The target was the thioredoxin domain of Arabidopsis thaliana protein disulfide isomerase-like 1-5.

Target sequence: LQEDRPEQQSEAETVSKAQRIVLELNGDYTKRVIDGNEFVMVLGYAPWCARSAELMPRFAEAATALKEIGSSVLMAKIDGDRYSKIASELEIKGFPTLLLFVNGTSLTYNGGSSAEDIVIWVQKKTG

Starting minibinder: SRRARIKAEIARTEYRLEQAYDYYNYLWQLMVANGGRASDAFDETIYRLFRMMMAYSDRLEALRAQLQ

Modelled complex:
């Protein structure tokens, strides 16, 4: 006698799982990652920035959606306050900033903040 | 000396970070070659490698601070 099970995880649990596939960058391997992959999308954030905190779950949702459709884009994030020298070298000038690196050369994302907006734009640039 | 021991630990930790990154990169490139398809087991392995790389990098930061 099996009880009816909720098949749906909570939204917080879904976002938490999505964040697992977003690579946290730092001073030791950021350059290798950006130079070694054809497509890397980087969210430059600061932990104290409310707009960064609001964007982070949408970025994680976009990472999940891109993976589900077979995109090869590596979705990554960097604390640009903690790693300010690297952030400056990447041209992260404020928070949040979204950049797509194509073979090491950046394109700035200036679109909307929804996961769908991010996915559509990334697909246009990488497809 | 204490300083020499810290430098040796830095070198060892840098080597372990490089190994973890190389394996992550190898697996990631396999996923790309397979059209971006990945199993749950693959995702868990990538996540564990991300965690290892972060841990080694945090340890390096702490060790380097001790050489002030």
């Amino acid at each position: 006698l099996q009880e009816d099970r909720p098949e749906q995880q909570s939204e917080a649990e879904t976002v938490s799982k999505a964040q697992r596939i977003v690579l946290e960058l730092n001073g030791d391997y950021t350059k290798r990652v950006i130079d070694g992959n054809e497509f890397v999308m980087v969210l430059g954030y600061a932990p104290w920035c409310a707009r960064s905190a609001e964007l982070m779950p949408r970025f994680a949702e976009a990472a999940t959606a891109l993976k589900e459709i077979g995109s090869s884009v590596l979705m990554a994030k960097i604390d640009g306050d903690r790693y300010s020298k690297i952030a400056s070298e990447l041209e992260i000038k404020g928070f949040p900033t979204l950049l797509l690196f194509v073979n090491g050369t950046s394109l700035t994302y200036n679109g909307g903040s929804s996961a769908e907006d991010i996915v559509i734009w990334v697909q246009k640039k990488t497809g | 000396s204490r300083r020499a021991r810290i430098k040796a630990e830095i070198a060892r930790t840098e080597y372990r970070l490089e190994q973890a990154y190389d394996y992550y990169n190898y697996l990631w490139q396999l996923m790309v070659a397979n059209g971006g398809r990945a199993s749950d087991a693959f995702d868990e392995t990538i996540y564990r490698l991300f965690r290892m790389m972060m841990a080694y990098s945090d340890r390096l930061e702490a060790l380097r601070a001790q050489l002030q």

All structures and effects on binding described here were computed, not measured.

Round 1 made Glu18→Asp in the binder's first helix, where the glutamate only grazed the target's Arg32. Predicted affinity was reduced. The variant had no reliable pose, and so faint a contact did not explain the loss.

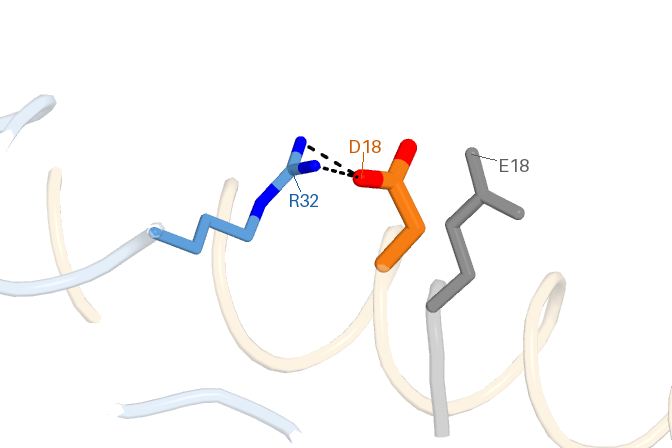
Glu18→Asp beside target Arg32, with the old side chain in gray, the new one in orange and target residues in blue. Throughout, dashed lines are the polar contacts of just the one model drawn; the discussion ignores those that don't recur across predictions.

Round 2 tried Arg64→Asn in the second helix, replacing the salt-bridge partner of target Asp28. Binding dropped, per the model, and the binder could not be placed with confidence. Asparagine is shorter and neutral, so losing the charge pair was the likely cause.

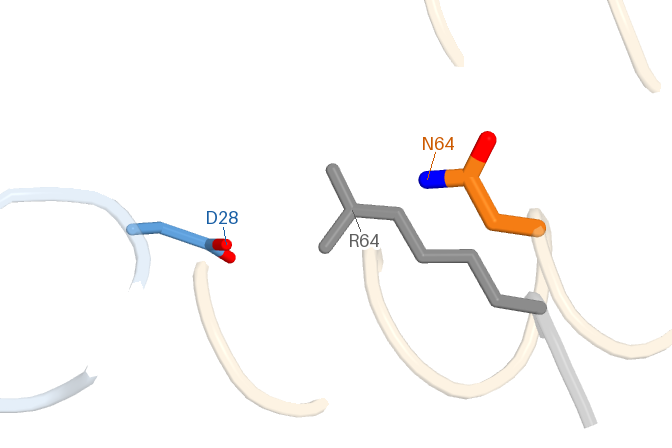
Arg64→Asn with target Asp28.

Round 3 introduced Val32→Asn at a first-helix position resting against target Ser72. The computed outcome was a decline, with no dependable pose. A polar amide may have been costlier to bury there than valine's small hydrocarbon group.

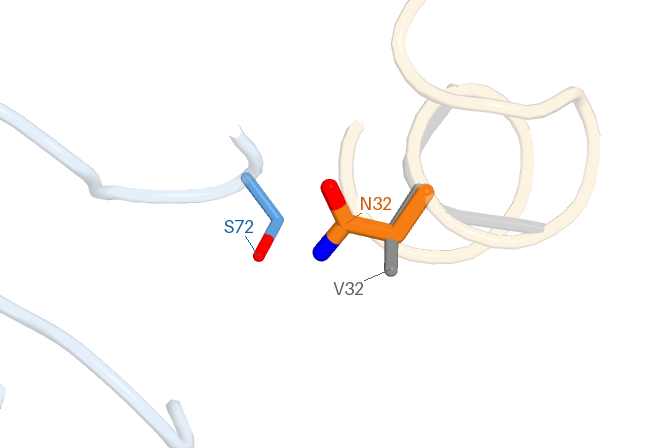
Val32→Asn near target Ser72, with the variant laid onto the earlier pose.

Round 4 combined Tyr47→Thr/Phe50→Ile in the second helix, where the rings lay against target Arg20 and Leu23, respectively. The pair was expected to weaken binding, and no convincing complex emerged. Smaller, β-branched residues may have covered less surface or suited the helix poorly, but neither mutation could be blamed alone.

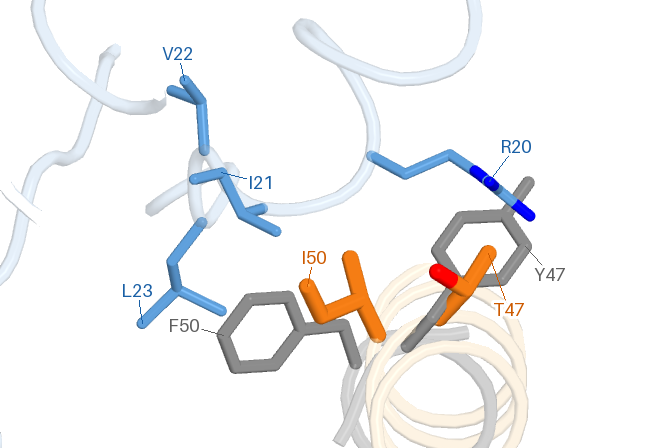
Tyr47→Thr/Phe50→Ile with target Arg20, Ile21, Val22 and Leu23.

Round 5 made Met53→Glu/Leu60→Val, also in the second helix. The methionine leaned on target Tyr29, while the leucine just brushed target Asp28. Modelled affinity fell, leaving the pose uncertain and the starting design still the current lead. A charge at a hydrophobic contact was a plausible problem, though the two effects were not separated.

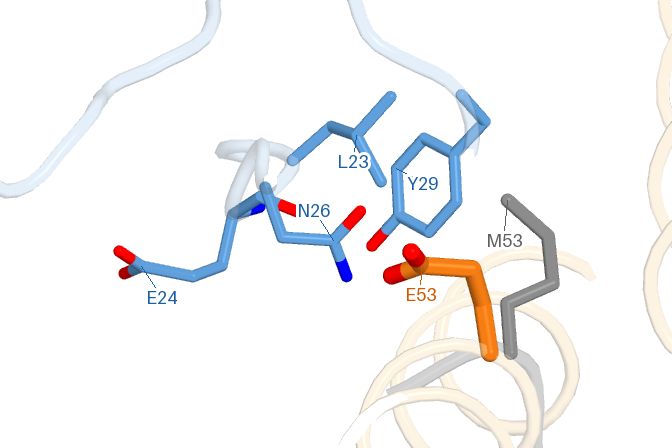
Met53→Glu laid onto the earlier pose, with target Leu23, Glu24, Asn26 and Tyr29.

Round 6 tried Tyr21→Phe in the first helix, whose ring sat against Arg32 and Val33 on a target helix. Predicted binding rose, and the variant became the current lead. Phenylalanine kept both contacts and added target Tyr29, while binder Glu61 gained a hydrogen bond to target Tyr83. Removing the hydroxyl probably let the ring settle better into a largely nonpolar patch.

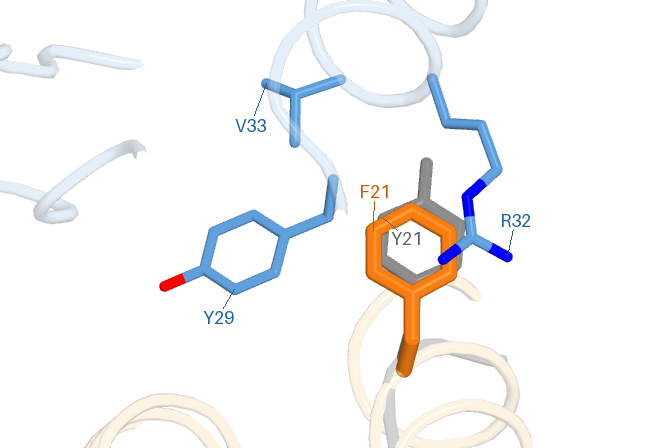
Tyr21→Phe among target Tyr29, Arg32 and Val33.

Round 7 changed the methionine lying against target Tyr29, with Met53→Ile. The computed result was a steep decline, without a trustworthy pose. Hydrophobicity alone was apparently insufficient, and the position may need methionine's long, flexible, unbranched shape as well.

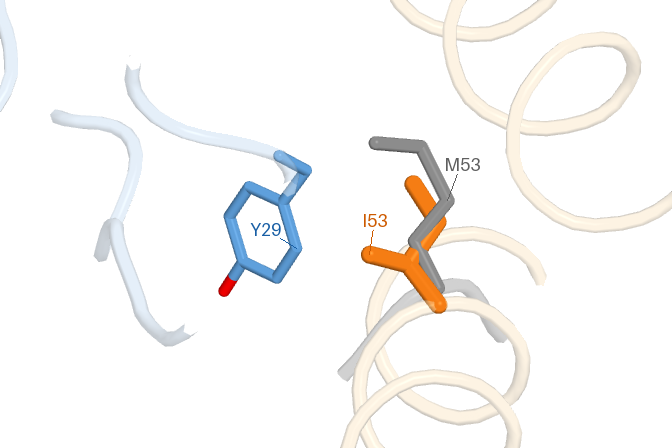
Met53→Ile beside target Tyr29.

Round 8 introduced Ser57→Asn in the second helix, where serine hydrogen-bonded to target Asn26 and Asp28 and nestled against the latter. Binding was predicted to be much weaker, and the placement was unreliable. Asparagine can also form hydrogen bonds, but it may have been too bulky so close to this target loop.

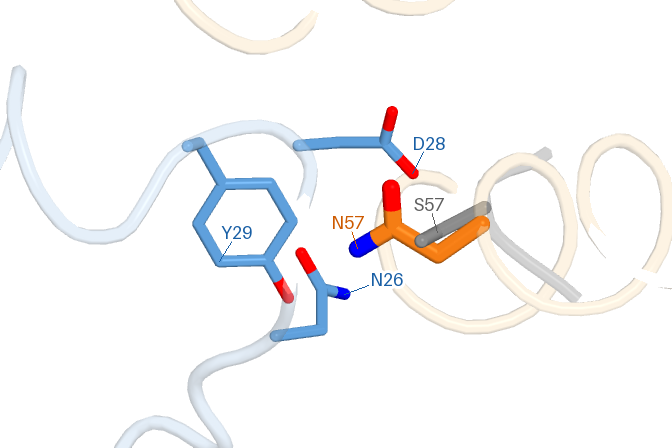
Ser57→Asn laid onto the earlier pose, with target Asn26, Asp28 and Tyr29.

Round 9 repeated Glu18→Asp, now on the Phe21 binder, in which the glutamate formed a salt bridge with target Arg32. Predicted affinity was essentially unchanged, and the current lead kept Glu18. Aspartate preserved the bridge, suggesting that either acid could reach in this background. The contrast with round 1 showed how a mutation's computed effect can depend on its neighbours.

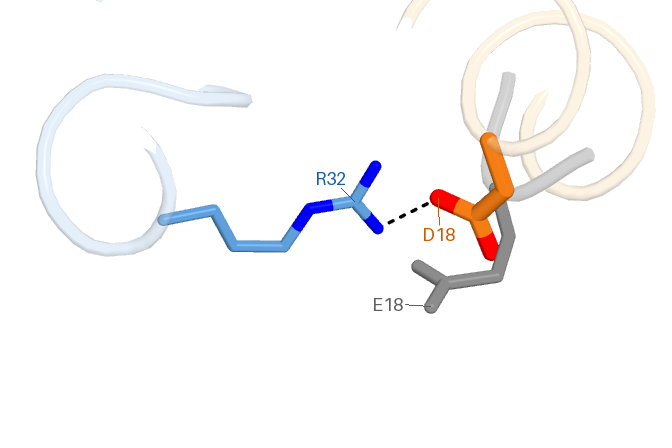
Glu18→Asp with target Arg32.

Round 10 tried Phe50→Tyr at a ring that now contacted both Leu23 and Glu24 in a target loop. Binding dropped in the model. Tyrosine retained both contacts, but binder Glu61 lost its hydrogen bond to target Tyr83. The added hydroxyl may have nudged the helix, although the local contacts offered no clear explanation.

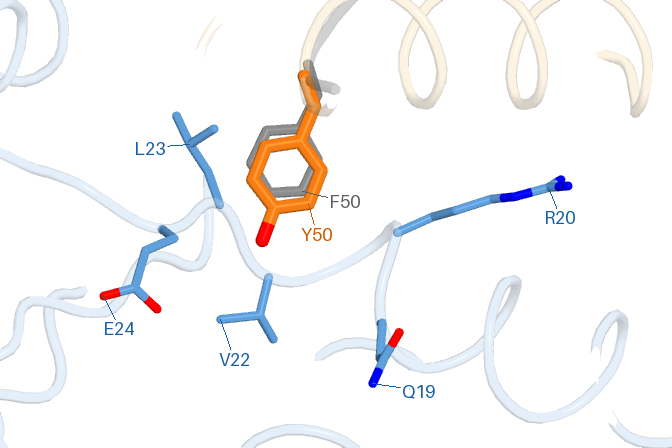
Phe50→Tyr with target Gln19, Arg20, Val22, Leu23 and Glu24.

Round 11 made Phe50→His at the same contact with target Leu23 and Glu24. The predicted outcome was a large improvement, and this became the current lead. Histidine stayed against target Leu23 and hydrogen-bonded to the backbone of target Glu24, while the backbone of binder Gly36 gained a hydrogen bond to target Lys67. Loops often leave backbone groups unpaired, which probably suited a compact ring able to pack and hydrogen-bond at once.

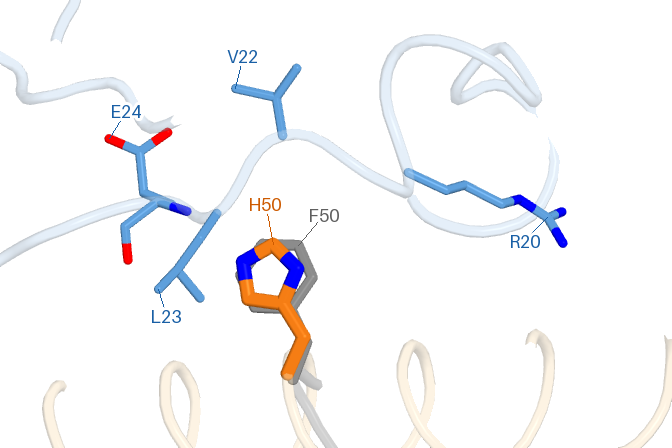
Phe50→His with target Arg20, Val22, Leu23 and Glu24, the old binder laid onto the new pose.

Round 12 combined Glu18→Leu/Glu61→Ala. In the current lead, Glu18 scarcely reached target Arg32, whereas Glu61 on the second helix had a salt bridge to target Arg82 and a hydrogen bond to target Tyr83. The pair was expected to make binding weaker. Leucine settled against target Arg32 and binder Asp40 paired with target Lys17, but alanine made no lasting contact and binder Phe21 lost touch with target Tyr29. The lost interactions plausibly outweighed the gains, though neither mutation was tested alone.

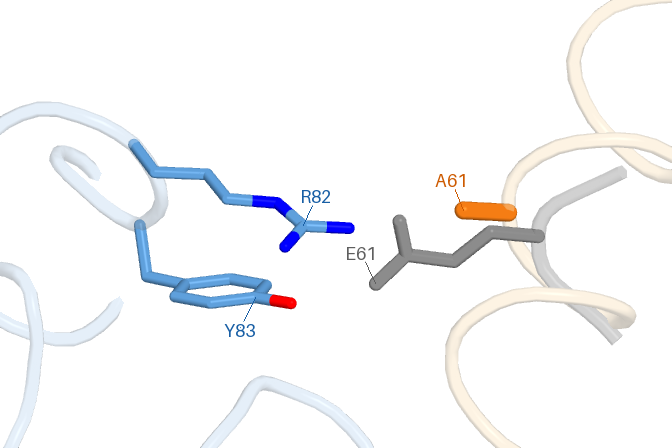
Glu61→Ala with target Arg82 and Tyr83.

Round 13 made Asn25→Met/Gln29→Arg in the first helix. Both old residues faced target Asn37, the asparagine skimming it and the glutamine hydrogen-bonding to it. Computed affinity improved, and both mutations joined the current lead. Methionine lay against Leu74 on a target strand, arginine hydrogen-bonded to the backbone of target Gly36, and binder Trp28 gained contacts with target Ser72 and Val73. A broader hydrophobic patch and arginine's longer reach could each have helped, so the credit belonged to the pair.

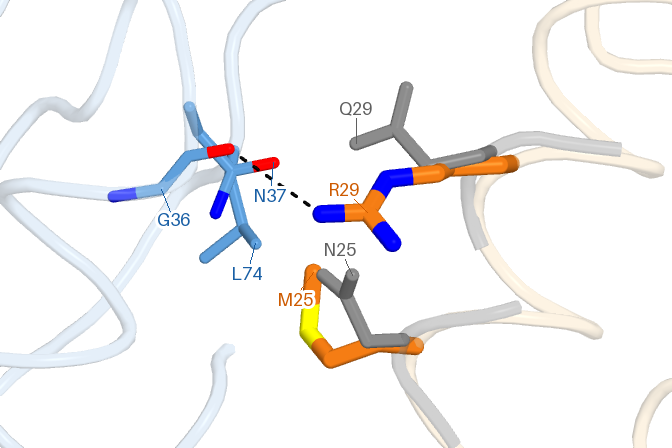
Asn25→Met/Gln29→Arg with target Gly36, Asn37 and Leu74.

Round 14 tried Trp28→His in the first helix, where the indole covered target Ser72, Val73 and Leu74. Modelled binding held about steady, and the current lead kept tryptophan. Histidine touched only Leu74 of those three, and binder Arg29 lost its bond to the target backbone. Binder Asp43 gained a salt bridge to target Lys67, which may have compensated.

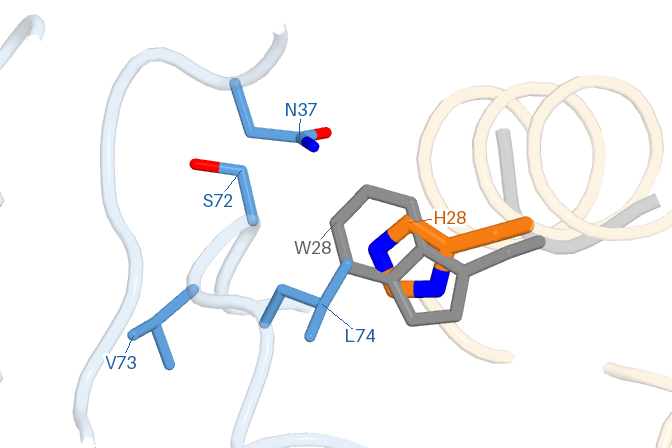
Trp28→His with target Asn37, Ser72, Val73 and Leu74.

Round 15 made the reversion His50→Phe, replacing the ring that touched target Leu23 and bonded to the backbone of target Glu24. The predicted result was a decline. Phenylalanine contacted both residues but could not supply the hydrogen bond, supporting the idea that this bond gave histidine its advantage.

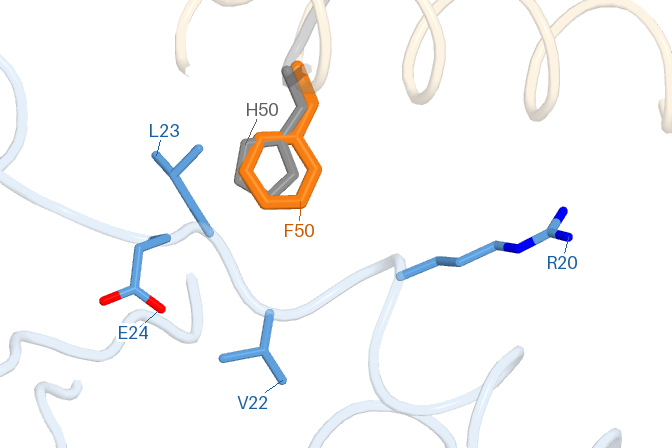
His50→Phe with target Arg20, Val22, Leu23 and Glu24.

Round 16 introduced Trp28→Phe at the contact with target Ser72, Val73 and Leu74. Binding was expected to be far weaker. The pose shifted, putting the new ring against target Ile21, Val22 and Leu23. Binder Met25 moved from target Leu74 to Leu23, binder Met31 moved from target Lys67 to Arg20, and binder Arg29 lost its hydrogen bond. Since the smaller histidine was tolerated, size alone could not explain this. The ring NH shared by tryptophan and histidine may have mattered, although neither showed a hydrogen bond to the target.

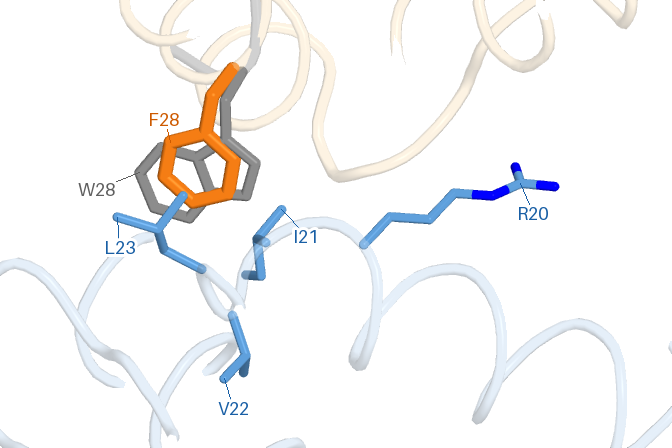
Trp28→Phe with target Arg20, Ile21, Val22 and Leu23, the old binder laid onto the new pose.

Round 17 combined Gly35→Leu/Glu61→Phe. The glycine, in the loop between the binder's helices, lightly touched target Lys67, Glu68 and Gly70, and the glutamate paired with target Arg82. Predicted affinity was sharply reduced. Leucine pressed against target Lys67 and Glu68, while phenylalanine found no stable partner. The binder shifted, its Met25 trading target Leu74 for Leu23 and its Trp28 leaving target Ser72 and Val73 for Arg20 and Ile21. Added bulk in the loop, the missing salt bridge or both could have been responsible.

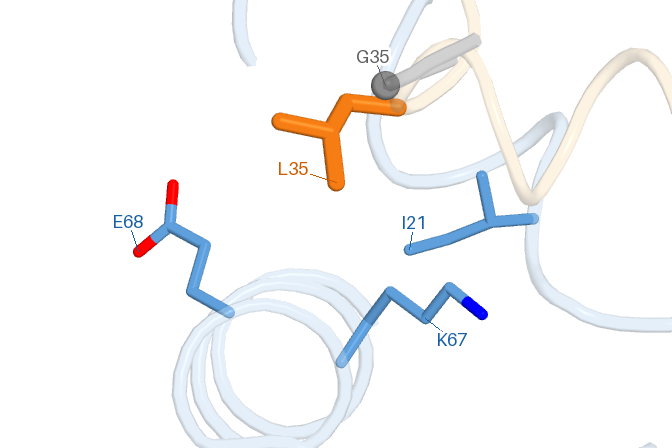
Gly35→Leu with target Ile21, Lys67 and Glu68, the old binder laid onto the new pose.

The best design overall came from round 13. It carried Tyr21→Phe/Asn25→Met/Gln29→Arg/Phe50→His and had a confidently modelled interface, with predicted binding far better than the starting design's.

Final sequence: SRRARIKAEIARTEYRLEQAFDYYMYLWRLMVANGGRASDAFDETIYRLHRMMMAYSDRLEALRAQLQ

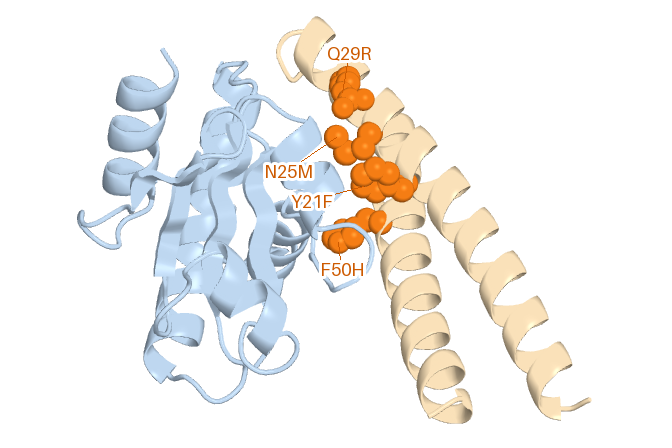
The whole final complex, with the target in pale blue, the binder in pale orange and side chains that differ from the start as orange spheres.

On the binder's first helix, the predictions favored mostly nonpolar packing: Phe21 against target Tyr29, Arg32 and Val33, Trp28 across target Ser72 to Leu74, and Val32 against target Ser72. Histidine was tolerated at binder position 28. Binder Met25 and Arg29 were favored together, reaching target Leu74 and the backbone of target Gly36.

On the second helix, they favored His50 for its hydrogen bond to the backbone of target Glu24, a flexible Met53 against target Tyr29, and a small, polar Ser57 beside target Asn26 and Asp28. Complementary charges completed the interface, with binder Arg64 facing target Asp28 and binder Asp58 and Glu61 facing target Arg82, though Asp58 was never varied and Glu61 changed only in pairs.

The predictions argued against phenylalanine at binder position 28, phenylalanine or tyrosine at 50, isoleucine at 53, and asparagine at 32, 57 or 64. Paired mutations also suggested caution about shrinking the binder's Tyr47, enlarging its Gly35 or putting a charge at its position 53.